Antibody Mutations Against a Putative Pterin-4-alpha-carbinolamine Dehydratase: Problems and Solutions

Target, putative pterin-4-alpha-carbinolamine dehydratase from Bacteria: MKEAFFMCAALTQSQIEEALKGLDGWSVEHAKLLKVYKLKDFKAALAFINLIGALAERLDHHPEIHNSWNRVTLRLCTHDAGGQITEKDLTLARAIQSVSLP
Starting antibody Fv, heavy chain (HC) and light chain (LC), each numbered sequentially from its first residue: VH: QVQLVQSGAEVRKPGASVTVSCKTSGYTFTDDDIVWVRQAPGQGLEWMGVILVDLGMSYFAQKFKGRVTLTRDTSTSTVFMELSSLRSDDTAIYYCARDPEIRYRGKSVWIIDFWGQGTLVTVSS VL: DIVMTQSPLSLPVTPGEAASISCRSSQSLLLTKGIYLLDWYLQKPGQSPQLLIYLVSNRHTGVPHRFSGSGSGTEFTLKISRVEAEDVGVYYCMQSLLPPTFGQGTKVEIK

In silico complex, binder last:
């Protein structure tokens, strides 16, 4: 019970703004972390989605993924924190940032 | 029995590239990911990156992104690490290691369980 | 990146005595549901690192029961109940939230 409560703590606006300084291309939209990736083609977009899925599984934290052609939009939030942004979202965003794009 | 055997020591000049191979045996090559870790002389361990062997995709510590390329050859059960634009502070022992998924309390977690013997790369002018 | 800080960095011990190594992280290593991503490695002189303890307290296959791990949150401990000569080497903690990072190492040696 207490551990689940600690895991779901929402970040303050200033904590998010400080973290975004190291996360090129990430922004906040409607209380979620957002980044849009444009890949070479649809095949590269699908390959990227699979890599994001592998990272999400390693971190036990999963993004909303939207794909249209070569565009992949990622939205991150934490359900257990009322749909707000937590350290789990930042950890996943940092992991995604470390990927070599297909 | 699981074994990772790495290629031999390398000497390079600054600005060059080097490739270290890691041949695996004793398990199904595509079942488990391979991580790379280095250790400068007299220093600690530094995680570099991982190749997701089944997918053929990689991700890296930020320090190495752009200079390291990881590839694999499924026909030989071998992973390759190429480090480019070498500097003298890249002198280190480079290790490959197996990073299997295990089940723990109903969750998947990854651990590094078996390591290669290491490959000394010396970068000197 | 998550900074891992080990203490002490050098640990001379008399055979048969207990040893204790601390590892502190710059942020919680909690993955979920009481699972912390903290592992311990031993690098014996001239050898590759070897997995000792995974997920805080689980001994890897073949690791003697004199090794135990504990901790939660940001603070973790490796204990050796009675140090033997074969236990000399450098002990590293590692966190495996992404990207994984190691502590500086603790050199255990016989005095």
């Amino acid at each position: 019970m207490k551990e689940a409560f600690f895991m779901c703590a929402a970040l303050t606006q200033s904590q998010i703004e400080e973290a975004l300084k190291g996360l090129d291309g990430w922004s906040v939209e409607h209380a979620k972390l957002l980044k849009v990736y444009k890949l070479k083609d649809f095949k590269a977009a699908l390959a990227f989605i699979n890599l994001i899925g592998a990272l999400a599984e390693r971190l036990d934290h999963h993004p909303e993924i939207h794909n249209s052609w070569n565009r992949v939009t990622l939205r991150l939030c934490t359900h257990d924190a009322g749909g707000q942004i937590t350290e789990k979202d930042l950890t996943l965003a940092r992991a995604i940032q470390s990927v070599s794009l297909p | 029995q699981v074994q990772l055997v790495q290629s031999g020591a390398e000497v390079r000049k600054p600005g060059a590239s080097v490739t270290v191979s890691c041949k695996t045996s004793g398990y199904t090559f595509t079942d488990d990911d391979i991580v790379w870790v280095r250790q400068a002389p007299g220093q600690g361990l530094e995680w570099m990156g991982v190749i997701l062997v089944d997918l053929g995709m990689s991700y890296f510590a930020q320090k190495f992104k752009g200079r390291v390329t990881l590839t694999r050859d499924t026909s030989t059960s071998t992973v390759f690490m190429e480090l480019s634009s070498l500097r003298s502070d890249d002198t280190a022992i480079y290790y490959c290691a197996r990073d299997p998924e295990i089940r723990y309390r109903g969750k998947s977690v990854w651990i590094i369980d078996f390591w290669g013997q290491g490959t000394l790369v010396t970068v000197s002018s | 990146d998550i900074v891992m800080t080990q203490s002490p960095l050098s640990l001379p011990v008399t055979p048969g005595e207990a040893a204790s190594i601390s590892c502190r992280s710059s942020q919680s290593l909690l993955l979920t549901k009481g699972i912390y991503l903290l592992d311990w490695y031993l690098q014996k002189p001239g050898q590759s690192p070897q997995l000792l303890i995974y997920l805080v307290s689980n001994r890897h296959t073949g690791v003697p029961h004199r090794f135990s791990g504990s901790g939660s949150g940001t603070e973790f401990t490796l204990k050796i109940s009675r140090v033997e000569a074969e236990d000399v080497g450098v002990y590293y903690c590692m966190q495996s939230l992404l990207p994984p990072t190691f502590g500086q190492g603790t050199k255990v040696e016989i005095k």

All structures and binding outcomes below come from computation; none has been measured in the laboratory.

1. Problem: In the starting antibody, which is the first parent sequence, HC Tyr59 lies in CDR-H2 and LC Thr32 in CDR-L1. The paired mutation HC Y59F + LC T32V removes a hydroxyl group from each. Does predicted binding change? Solution: Hardly; the pair is expected to bind about as well as the parent sequence, which stays in place. HC Tyr59 touches target residues Leu55, Ser98 and Val99, while HC Phe59 touches Leu55 and Arg58. LC Thr32 only grazes target Asp60, and LC Val32 rests more fully against it. LC Leu98 also picks up a contact with target Arg58. Phenylalanine keeps the aromatic ring, which may be why so little is lost, though the pair cannot show what either mutation does alone.

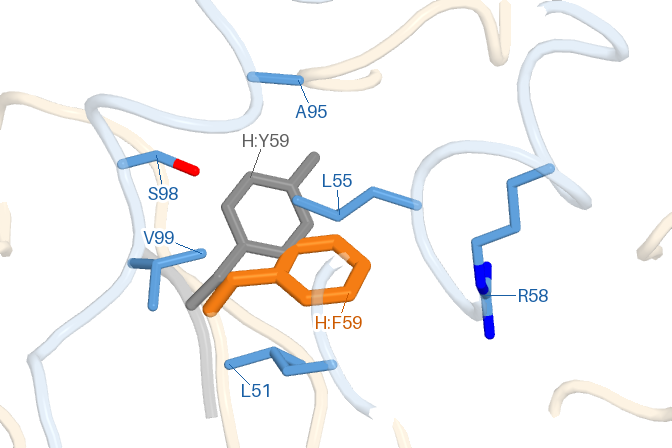
Close-up of HC Y59F with target residues Leu51, Leu55, Arg58, Ala95, Ser98 and Val99; the old side chain is gray, the new one orange and the target's residues blue. These views use one predicted model apiece and draw its polar contacts as dashes; the description keeps to bonds found in a majority of the models.

2. Problem: LC Tyr36 sits in CDR-L1 and LC Leu98 in CDR-L3. The mutation LC Y36W + LC L98K enlarges one aromatic side chain and turns a nonpolar one into a positive charge. What should happen to binding? Solution: The double mutant is expected to be a far weaker binder, and the parent sequence is unchanged. In the parent, LC Tyr36 has no lasting contact with the target, whereas LC Leu98 lies against target residues Leu59 and Ala95. The model finds no dependable placement for the mutant, so its new contacts cannot be read. A charged lysine probably suits a spot beside leucine and alanine poorly, but the two mutations were never separated here.

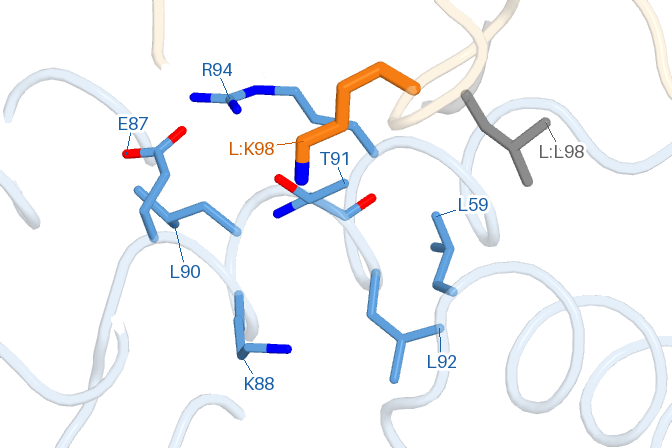
Close-up of LC L98K, with the variant laid onto the earlier design's pose, and target residues Leu59, Glu87, Lys88, Leu90, Thr91, Leu92 and Arg94.

3. Problem: HC Val50 is in CDR-H2. The mutation HC V50L makes this nonpolar side chain slightly larger. Is that enough to matter? Solution: Yes; predicted binding is stronger, and HC V50L is carried into the parent sequence. The residue's own contact hardly changes, since valine and leucine alike only graze target Arg58. The differences appear around it. HC Leu52 moves from target Leu51 to Ala54, HC Tyr59 exchanges Val99 for Ala95, and HC Lys65 gains Ser100. A backbone-to-backbone hydrogen bond between HC Phe60 and target Ser98 disappears. The extra bulk may help settle the neighboring residues, but these mixed gains and losses do not prove it.

4. Problem: The parent sequence now carries HC Leu50. HC Ser108, in CDR-H3, and LC Leu98, in CDR-L3, change together as HC S108Y + LC L98Q. One becomes large and aromatic, the other polar but uncharged. Can the interface absorb both? Solution: Apparently not: predicted binding is far weaker, so the parent sequence stays. HC Ser108 has no lasting target contact beforehand. LC Leu98 touches target residues Leu55, Arg58, Leu59 and Ala95. Again the model cannot place the mutant reliably, leaving no trustworthy new contacts to compare. Losing a nonpolar side chain at LC 98 is a plausible cost, yet the bulky HC Tyr108 could equally be responsible.

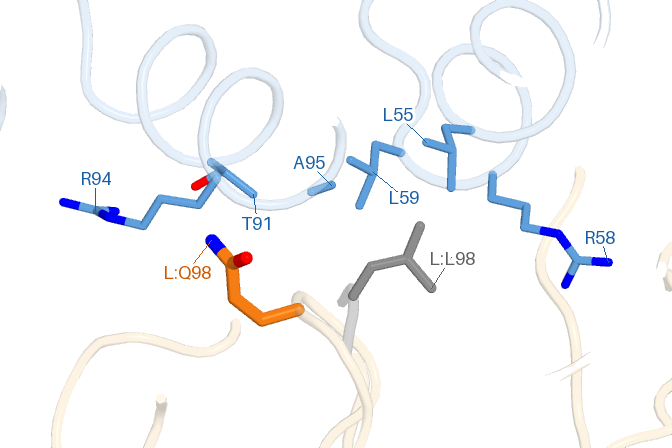
Close-up of LC L98Q with target residues Leu55, Arg58, Leu59, Thr91, Arg94 and Ala95.

5. Problem: LC Leu31 belongs to CDR-L1. The single mutation LC L31W replaces it with a much larger aromatic residue. Does more surface mean tighter binding? Solution: Not here. The mutant is expected to be a far weaker binder, and the parent sequence is kept. LC Trp31 still meets the same target residues as LC Leu31, namely Leu59 and Asp60. Elsewhere, LC Leu97 loses target Leu59, LC Leu98 loses Leu55 and HC Lys65 loses Ser100. There are gains too: HC Leu55 reaches target Asn50, HC Met57 reaches Pro102, and the backbone of HC Ser58 bonds with that of Ser100. The likeliest reading is that tryptophan is too big for this place and disturbs its light-chain neighbors.

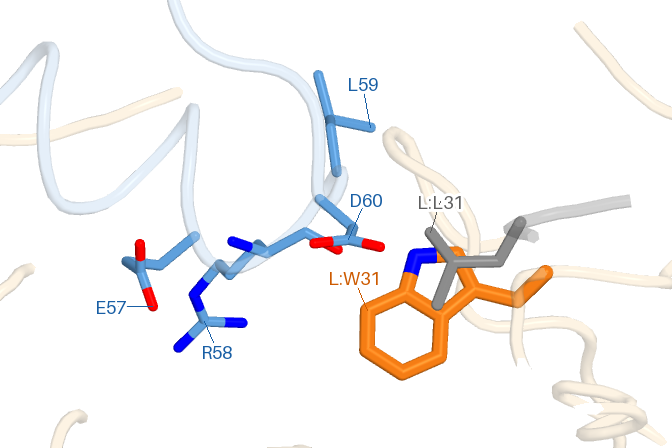
Close-up of LC L31W with target residues Glu57, Arg58, Leu59 and Asp60.

6. Problem: HC Val109 is in CDR-H3. How much does it matter if HC V109K swaps this nonpolar residue for a long, positively charged one? Solution: Very little, according to the prediction: binding is about equal, and the parent sequence does not change. Neither HC Val109 nor HC Lys109 keeps a contact with the target, and no other contact is seen to change. A side chain that stays clear of the target probably has little direct say in binding, even when its charge changes.

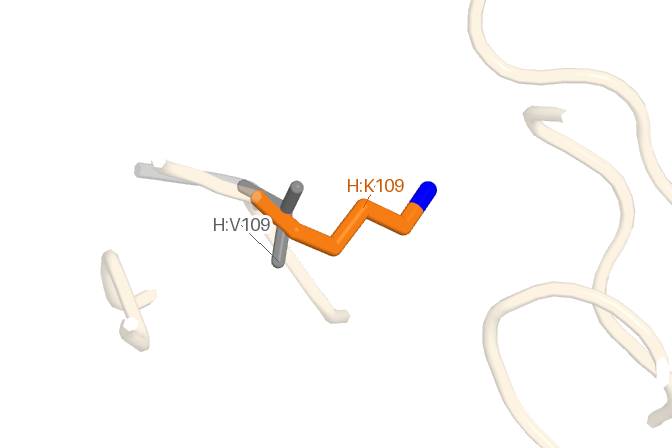
Close-up of HC V109K, where no target residue is close enough to be drawn.

7. Problem: LC Leu30, in CDR-L1, becomes isoleucine in LC L30I. The two side chains have the same atoms in a different arrangement. Does the shape matter? Solution: Not noticeably. Predicted binding is level with the parent sequence, which remains in use. LC Leu30 rests on target Met7; LC Ile30 keeps that contact and adds one with target Glu3. Both side chains are nonpolar and equal in size, which probably explains the even result. The added contact brings no visible benefit.

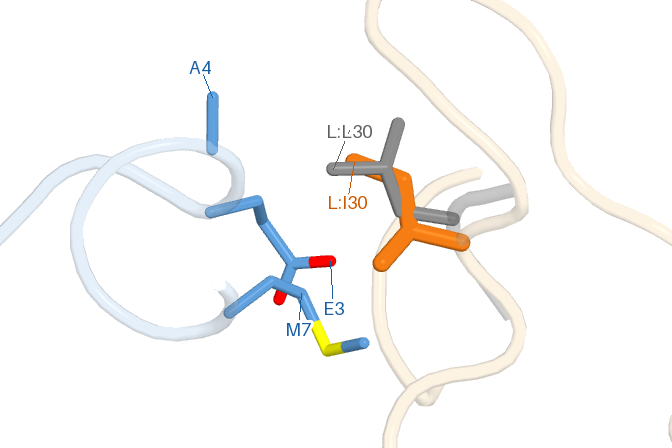
Close-up of LC L30I with target residues Glu3, Ala4 and Met7.

8. Problem: Two CDR-H2 residues change in HC D54N + HC M57I. The first loses a negative charge, and the second trades a long, flexible nonpolar side chain for a branched one. Which way does binding go? Solution: Neither way; the pair is expected to match the parent sequence, so nothing is carried forward. HC residue 54 lacks a lasting target contact both as aspartate and as asparagine. HC Met57 touches target residues Ala47 and Leu51, while HC Ile57 keeps only Leu51. Meanwhile HC Tyr59 gains target Val99. Isoleucine remains nonpolar, which may preserve enough of the contact, although the trial does not isolate either mutation.

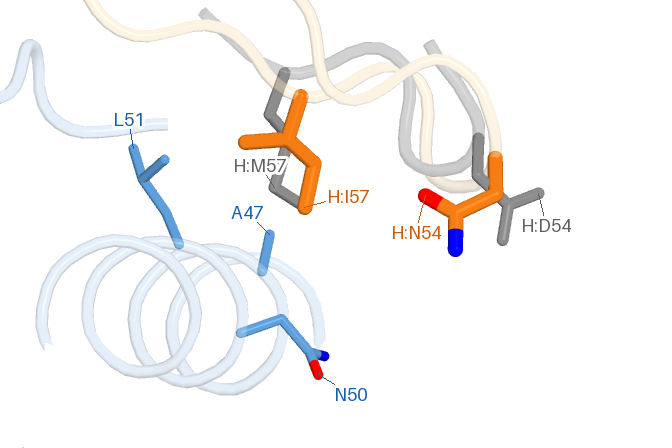
Close-up of HC M57I and HC D54N with target residues Ala47, Asn50 and Leu51.

9. Problem: LC Ser28 is a small polar residue in CDR-L1. LC S28I makes it larger and nonpolar. Will the added surface pay off? Solution: The prediction shows no real difference, and the parent sequence stays as it was. LC Ser28 only skims target Met7, whereas LC Ile28 settles against target Phe6. A nonpolar side chain meeting a phenylalanine is reasonable chemistry, but this new contact evidently does not translate into stronger predicted binding. The contacts alone do not say why.

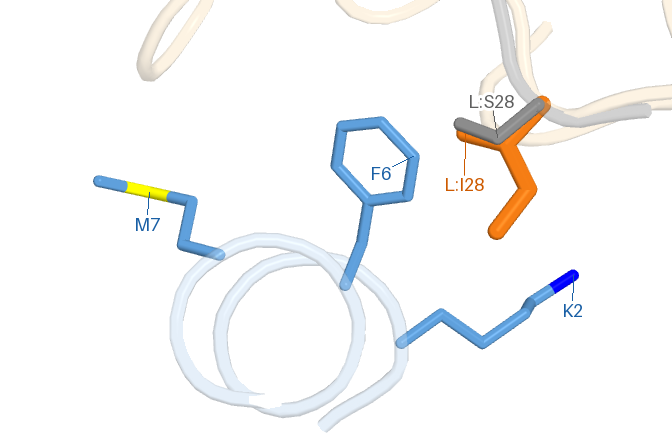
Close-up of LC S28I with target residues Lys2, Phe6 and Met7.

10. Problem: HC Leu50 is in CDR-H2 and HC Asp99 in CDR-H3. The mutation HC L50D + HC D99R introduces a negative charge at one position and reverses the charge at the other. Can one make up for the other? Solution: Not fully: predicted binding is weaker, and the parent sequence is retained. HC Leu50 merely grazes target Arg58, but HC Asp50 forms a salt bridge with it. HC Asp99 already had a salt bridge to that same arginine; HC Arg99 instead sits against it with a like charge. The binder also shifts. HC Tyr59 gains a hydrogen bond to Arg58 but loses Ala95, HC Phe60 gains Ser100, and HC Lys65 loses Ser98 and a hydrogen bond to the backbone of Val99. Repulsion between the two arginines is a likely cost, though the pair leaves the blame undivided.

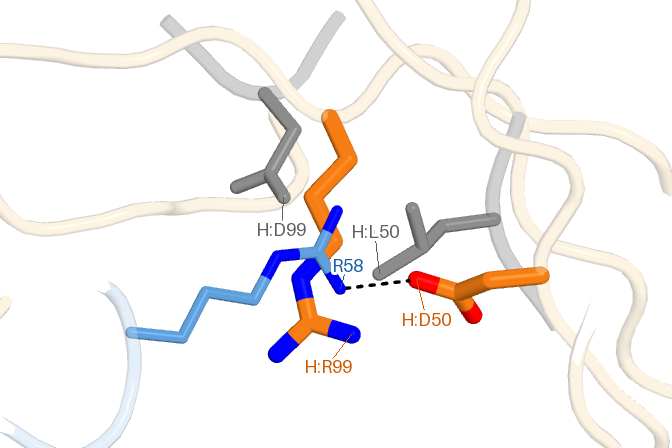
Close-up of HC D99R and HC L50D with target residue Arg58.

11. Problem: HC Tyr59 in CDR-H2 is tested alone in HC Y59Q, which replaces an aromatic ring with a smaller polar side chain. Is the ring essential? Solution: It does not appear to be, since the mutant is expected to bind about equally well. The parent sequence keeps its tyrosine. HC Tyr59 touches target residues Leu55, Ala95 and Ser98. HC Gln59 touches Leu55 and Val99, and its side chain hydrogen-bonds to the backbone of Ala95. Nearby, HC Leu55 gains Asn50, and the backbones of HC Ser58 and HC Phe60 bond with those of Ser100 and Ser98. Against this, HC Lys65 loses its links to Val99 and Ser100, and LC Leu98 loses Leu55. The new hydrogen bonds may offset the lost aromatic surface.

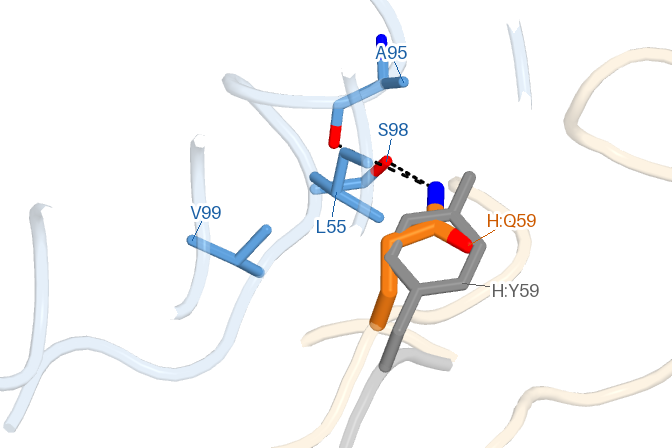
Close-up of HC Y59Q with target residues Leu55, Ala95, Ser98 and Val99.

12. Problem: HC Leu55 is at the CDR-H2 loop. What follows when HC L55D puts a negative charge in place of its nonpolar side chain? Solution: Predicted binding is weaker, and the parent sequence is left alone. HC Leu55 has only a light contact with target Asn50, and HC Asp55 has no lasting contact at all. HC Met57 gains target Pro102, but HC Lys65 loses Ser100. The aspartate probably gives up nonpolar surface without finding a partner for its charge. The visible changes are modest, so that explanation stays tentative.

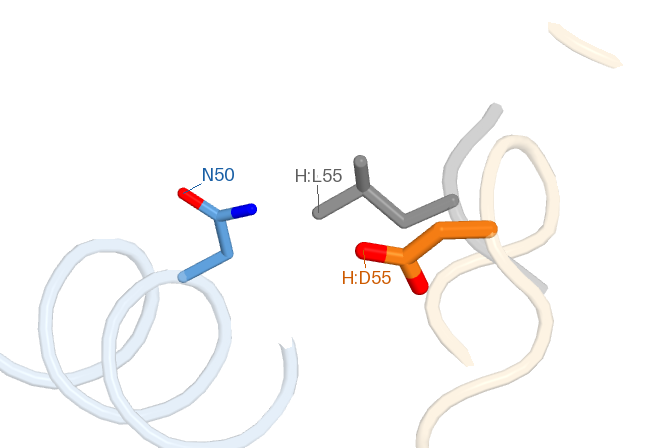
Close-up of HC L55D with target residue Asn50.

13. Problem: LC Pro99 is in CDR-L3. LC P99A replaces a rigid ring with a small, simple side chain. Does the loop gain or lose by it? Solution: It gains: the mutant is expected to be a stronger binder, and LC P99A joins HC V50L in the parent sequence. LC Pro99 makes no lasting target contact, while LC Ala99 touches target Ser98 and forms a hydrogen bond to it through its own backbone. The binder shifts as well. HC Leu55 gains Asn50, and HC Tyr59 trades Ala95 and Ser98 for Val99 and Leu101. HC Lys65 gives up a hydrogen bond to the backbone of Gln97. Alanine restrains the backbone less than proline, which may be what allows the new bond.

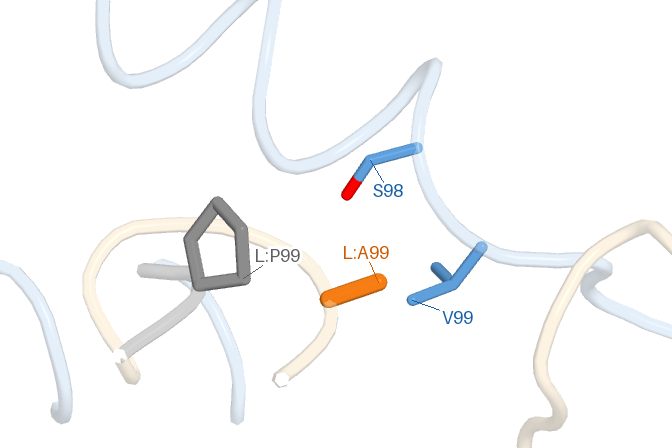
Close-up of LC P99A with target residues Ser98 and Val99.

14. Problem: HC Asp32 is in CDR-H1, next in sequence to HC Asp33. HC D32H removes its negative charge and adds a ring. Is this a harmless change? Solution: Far from it. Predicted binding is much weaker, and the parent sequence stands. Yet neither HC Asp32 nor HC His32 holds a lasting contact with the target, and no other contact is seen to change. The contacts therefore do not explain the drop. Loss of the negative charge could play a part, but that is only a possibility.

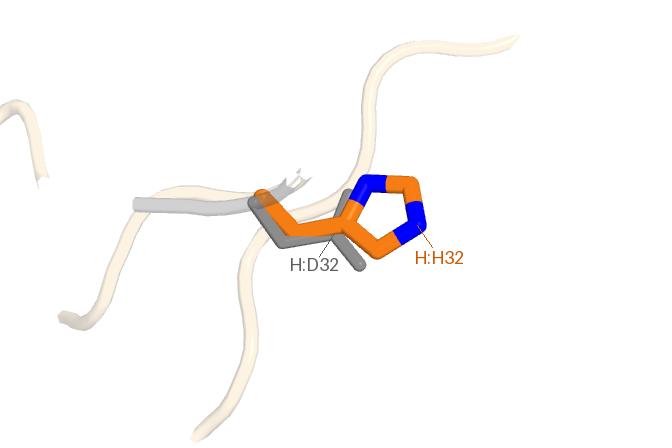
Close-up of HC D32H, where no target residue is close enough to be drawn.

15. Problem: HC Leu50 in CDR-H2 and LC Leu98 in CDR-L3 change together in HC L50F + LC L98I. Both positions stay nonpolar. Is that sufficient? Solution: No; the pair is expected to be a far weaker binder, and the parent sequence is unchanged. HC Phe50 makes a fuller contact with target Arg58 than HC Leu50 does. LC Leu98, however, touches target residues Arg94 and Ala95, and LC Ile98 touches Thr91 instead. HC Tyr59 loses Leu101, while HC Gln62 loses Ser100 and a hydrogen bond to the backbone of Val99. Since polarity is preserved, altered size or shape is the more likely problem, but at which position remains open.

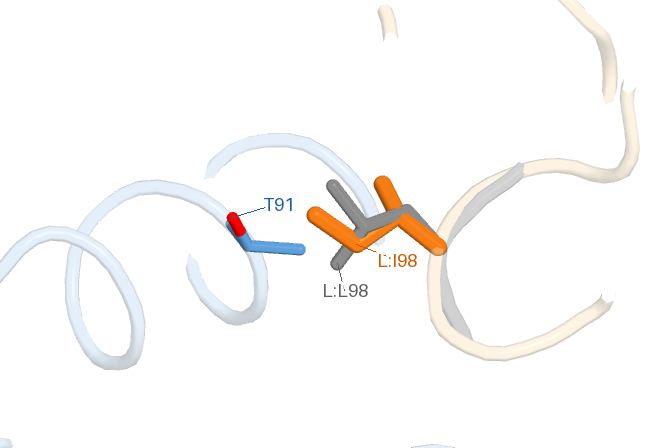
Close-up of LC L98I, with the old binder laid onto the new pose, and target residue Thr91.

16. Problem: HC Tyr59 and the recently introduced LC Ala99 are replaced in HC Y59H + LC A99R. CDR-H2 receives a smaller ring, and CDR-L3 a long, positively charged side chain. Does the interface tolerate them? Solution: The model says no: binding is predicted to be far weaker, and the parent sequence is kept. HC Tyr59 touches target residues Leu55, Val99 and Leu101. LC Ala99 lies on Ser98 and bonds to it through its backbone. No reliable placement emerges for the mutant, so the fate of these contacts is unknown. Arginine's bulk may not fit where alanine sits so close to the target, but the histidine cannot be ruled out as a cause.

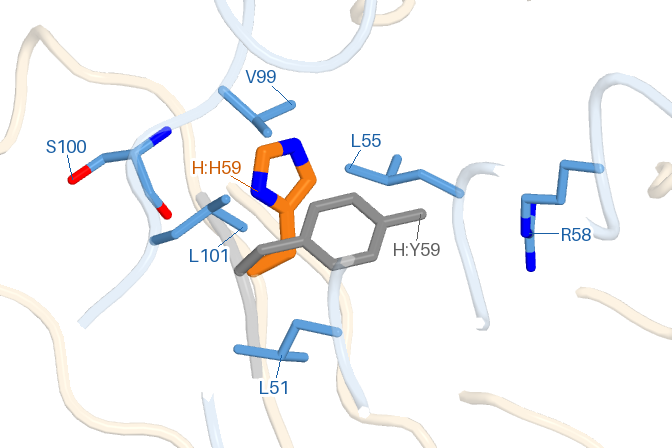
Close-up of HC Y59H, with the variant laid onto the earlier design's pose, and target residues Leu51, Leu55, Arg58, Val99, Ser100 and Leu101.

17. Problem: Neighboring CDR-H2 residues change in HC M57Y + HC S58A. One gains an aromatic ring, and the other loses a hydroxyl group. What is the combined effect? Solution: Predicted binding is stronger, and both mutations enter the parent sequence. HC Tyr57 touches the same target residues as HC Met57: Ala47, Asn50 and Leu51. HC Ala58, like HC Ser58, only brushes Leu51 and Pro102. The one new contact is between HC Leu52 and target Leu51. Tyrosine's broad aromatic surface may use this patch better than methionine does, though the share owed to HC S58A is unknown.

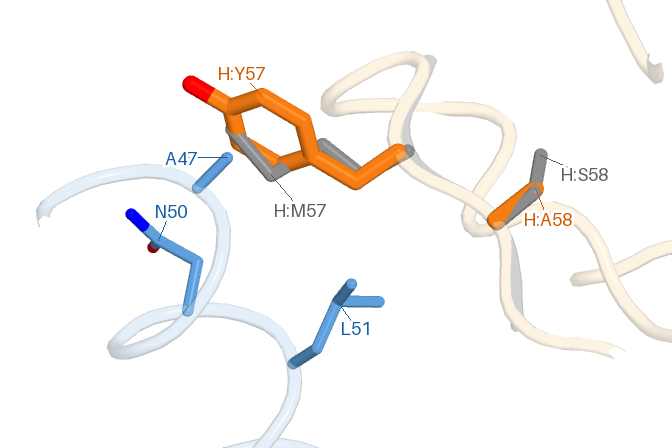
Close-up of HC M57Y and HC S58A with target residues Ala47, Asn50 and Leu51.

18. Problem: HC Leu50 in CDR-H2 is tested alone in HC L50N, which exchanges a nonpolar side chain for a polar, uncharged one. Does the position insist on leucine? Solution: It seems not to. The mutant is expected to bind about as well as the parent sequence, which remains in place. Leucine and asparagine both make the same slight contact with target Arg58. The only visible loss is a contact between LC Lys33 and target Ala4. With so little direct contact at HC 50, polarity there may matter less than it would in the heart of the interface.

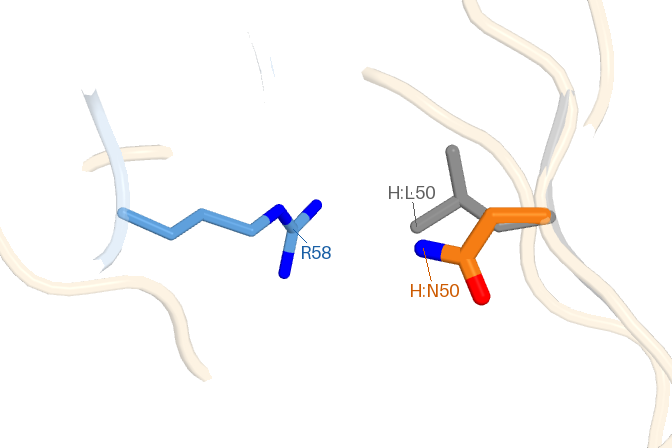
Close-up of HC L50N with target residue Arg58.

The best design overall is the parent sequence that stands after HC M57Y + HC S58A. It carries HC V50L, HC M57Y, HC S58A and LC P99A, and is expected to be a far stronger binder than the starting antibody.

Final antibody Fv, HC and LC: VH: QVQLVQSGAEVRKPGASVTVSCKTSGYTFTDDDIVWVRQAPGQGLEWMGLILVDLGYAYFAQKFKGRVTLTRDTSTSTVFMELSSLRSDDTAIYYCARDPEIRYRGKSVWIIDFWGQGTLVTVSS VL: DIVMTQSPLSLPVTPGEAASISCRSSQSLLLTKGIYLLDWYLQKPGQSPQLLIYLVSNRHTGVPHRFSGSGSGTEFTLKISRVEAEDVGVYYCMQSLLAPTFGQGTKVEIK

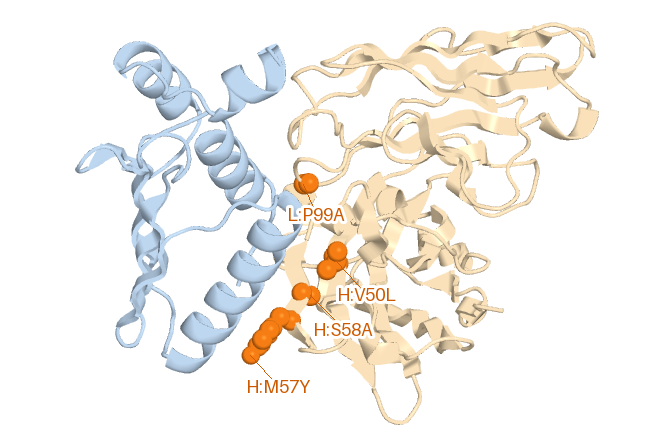
The whole final complex, with the target in pale blue, the binder in pale orange and the side chains that differ from the start shown as orange spheres.

What this target wants from a binder

The predictions favor a mostly nonpolar surface framed by well-matched charges. In CDR-H2, HC 57 favors a nonpolar or aromatic side chain against target residues Ala47, Asn50 and Leu51; tyrosine arrives with the best result, but together with HC S58A. HC 55 favors leucine over aspartate. HC 59 accepts tyrosine or glutamine, and phenylalanine in a pair, while histidine appears only in a failed pair. At HC 50, leucine improves on valine and asparagine equals leucine; aspartate and phenylalanine appear only in weaker pairs.

In the light chain, LC 31 favors leucine and should not be enlarged to tryptophan. LC 98 is best left as leucine: lysine, glutamine and isoleucine all accompany large losses, though always alongside another mutation. LC 99 favors alanine, whose backbone bonds to target Ser98, and arginine there is a risk. LC 30 takes leucine or isoleucine equally.

For charge, the final model pairs HC Asp33 and HC Asp99 with target Arg58, and HC Lys107 with target Asp60. It is sensible to keep these pairs and avoid placing a positive charge against Arg58, although no trial tests one of them alone. HC Asp32 also deserves to stay, even though its contacts do not reveal why. Finally, an added contact is not a reliable sign of stronger predicted binding, as LC S28I and LC L30I both show.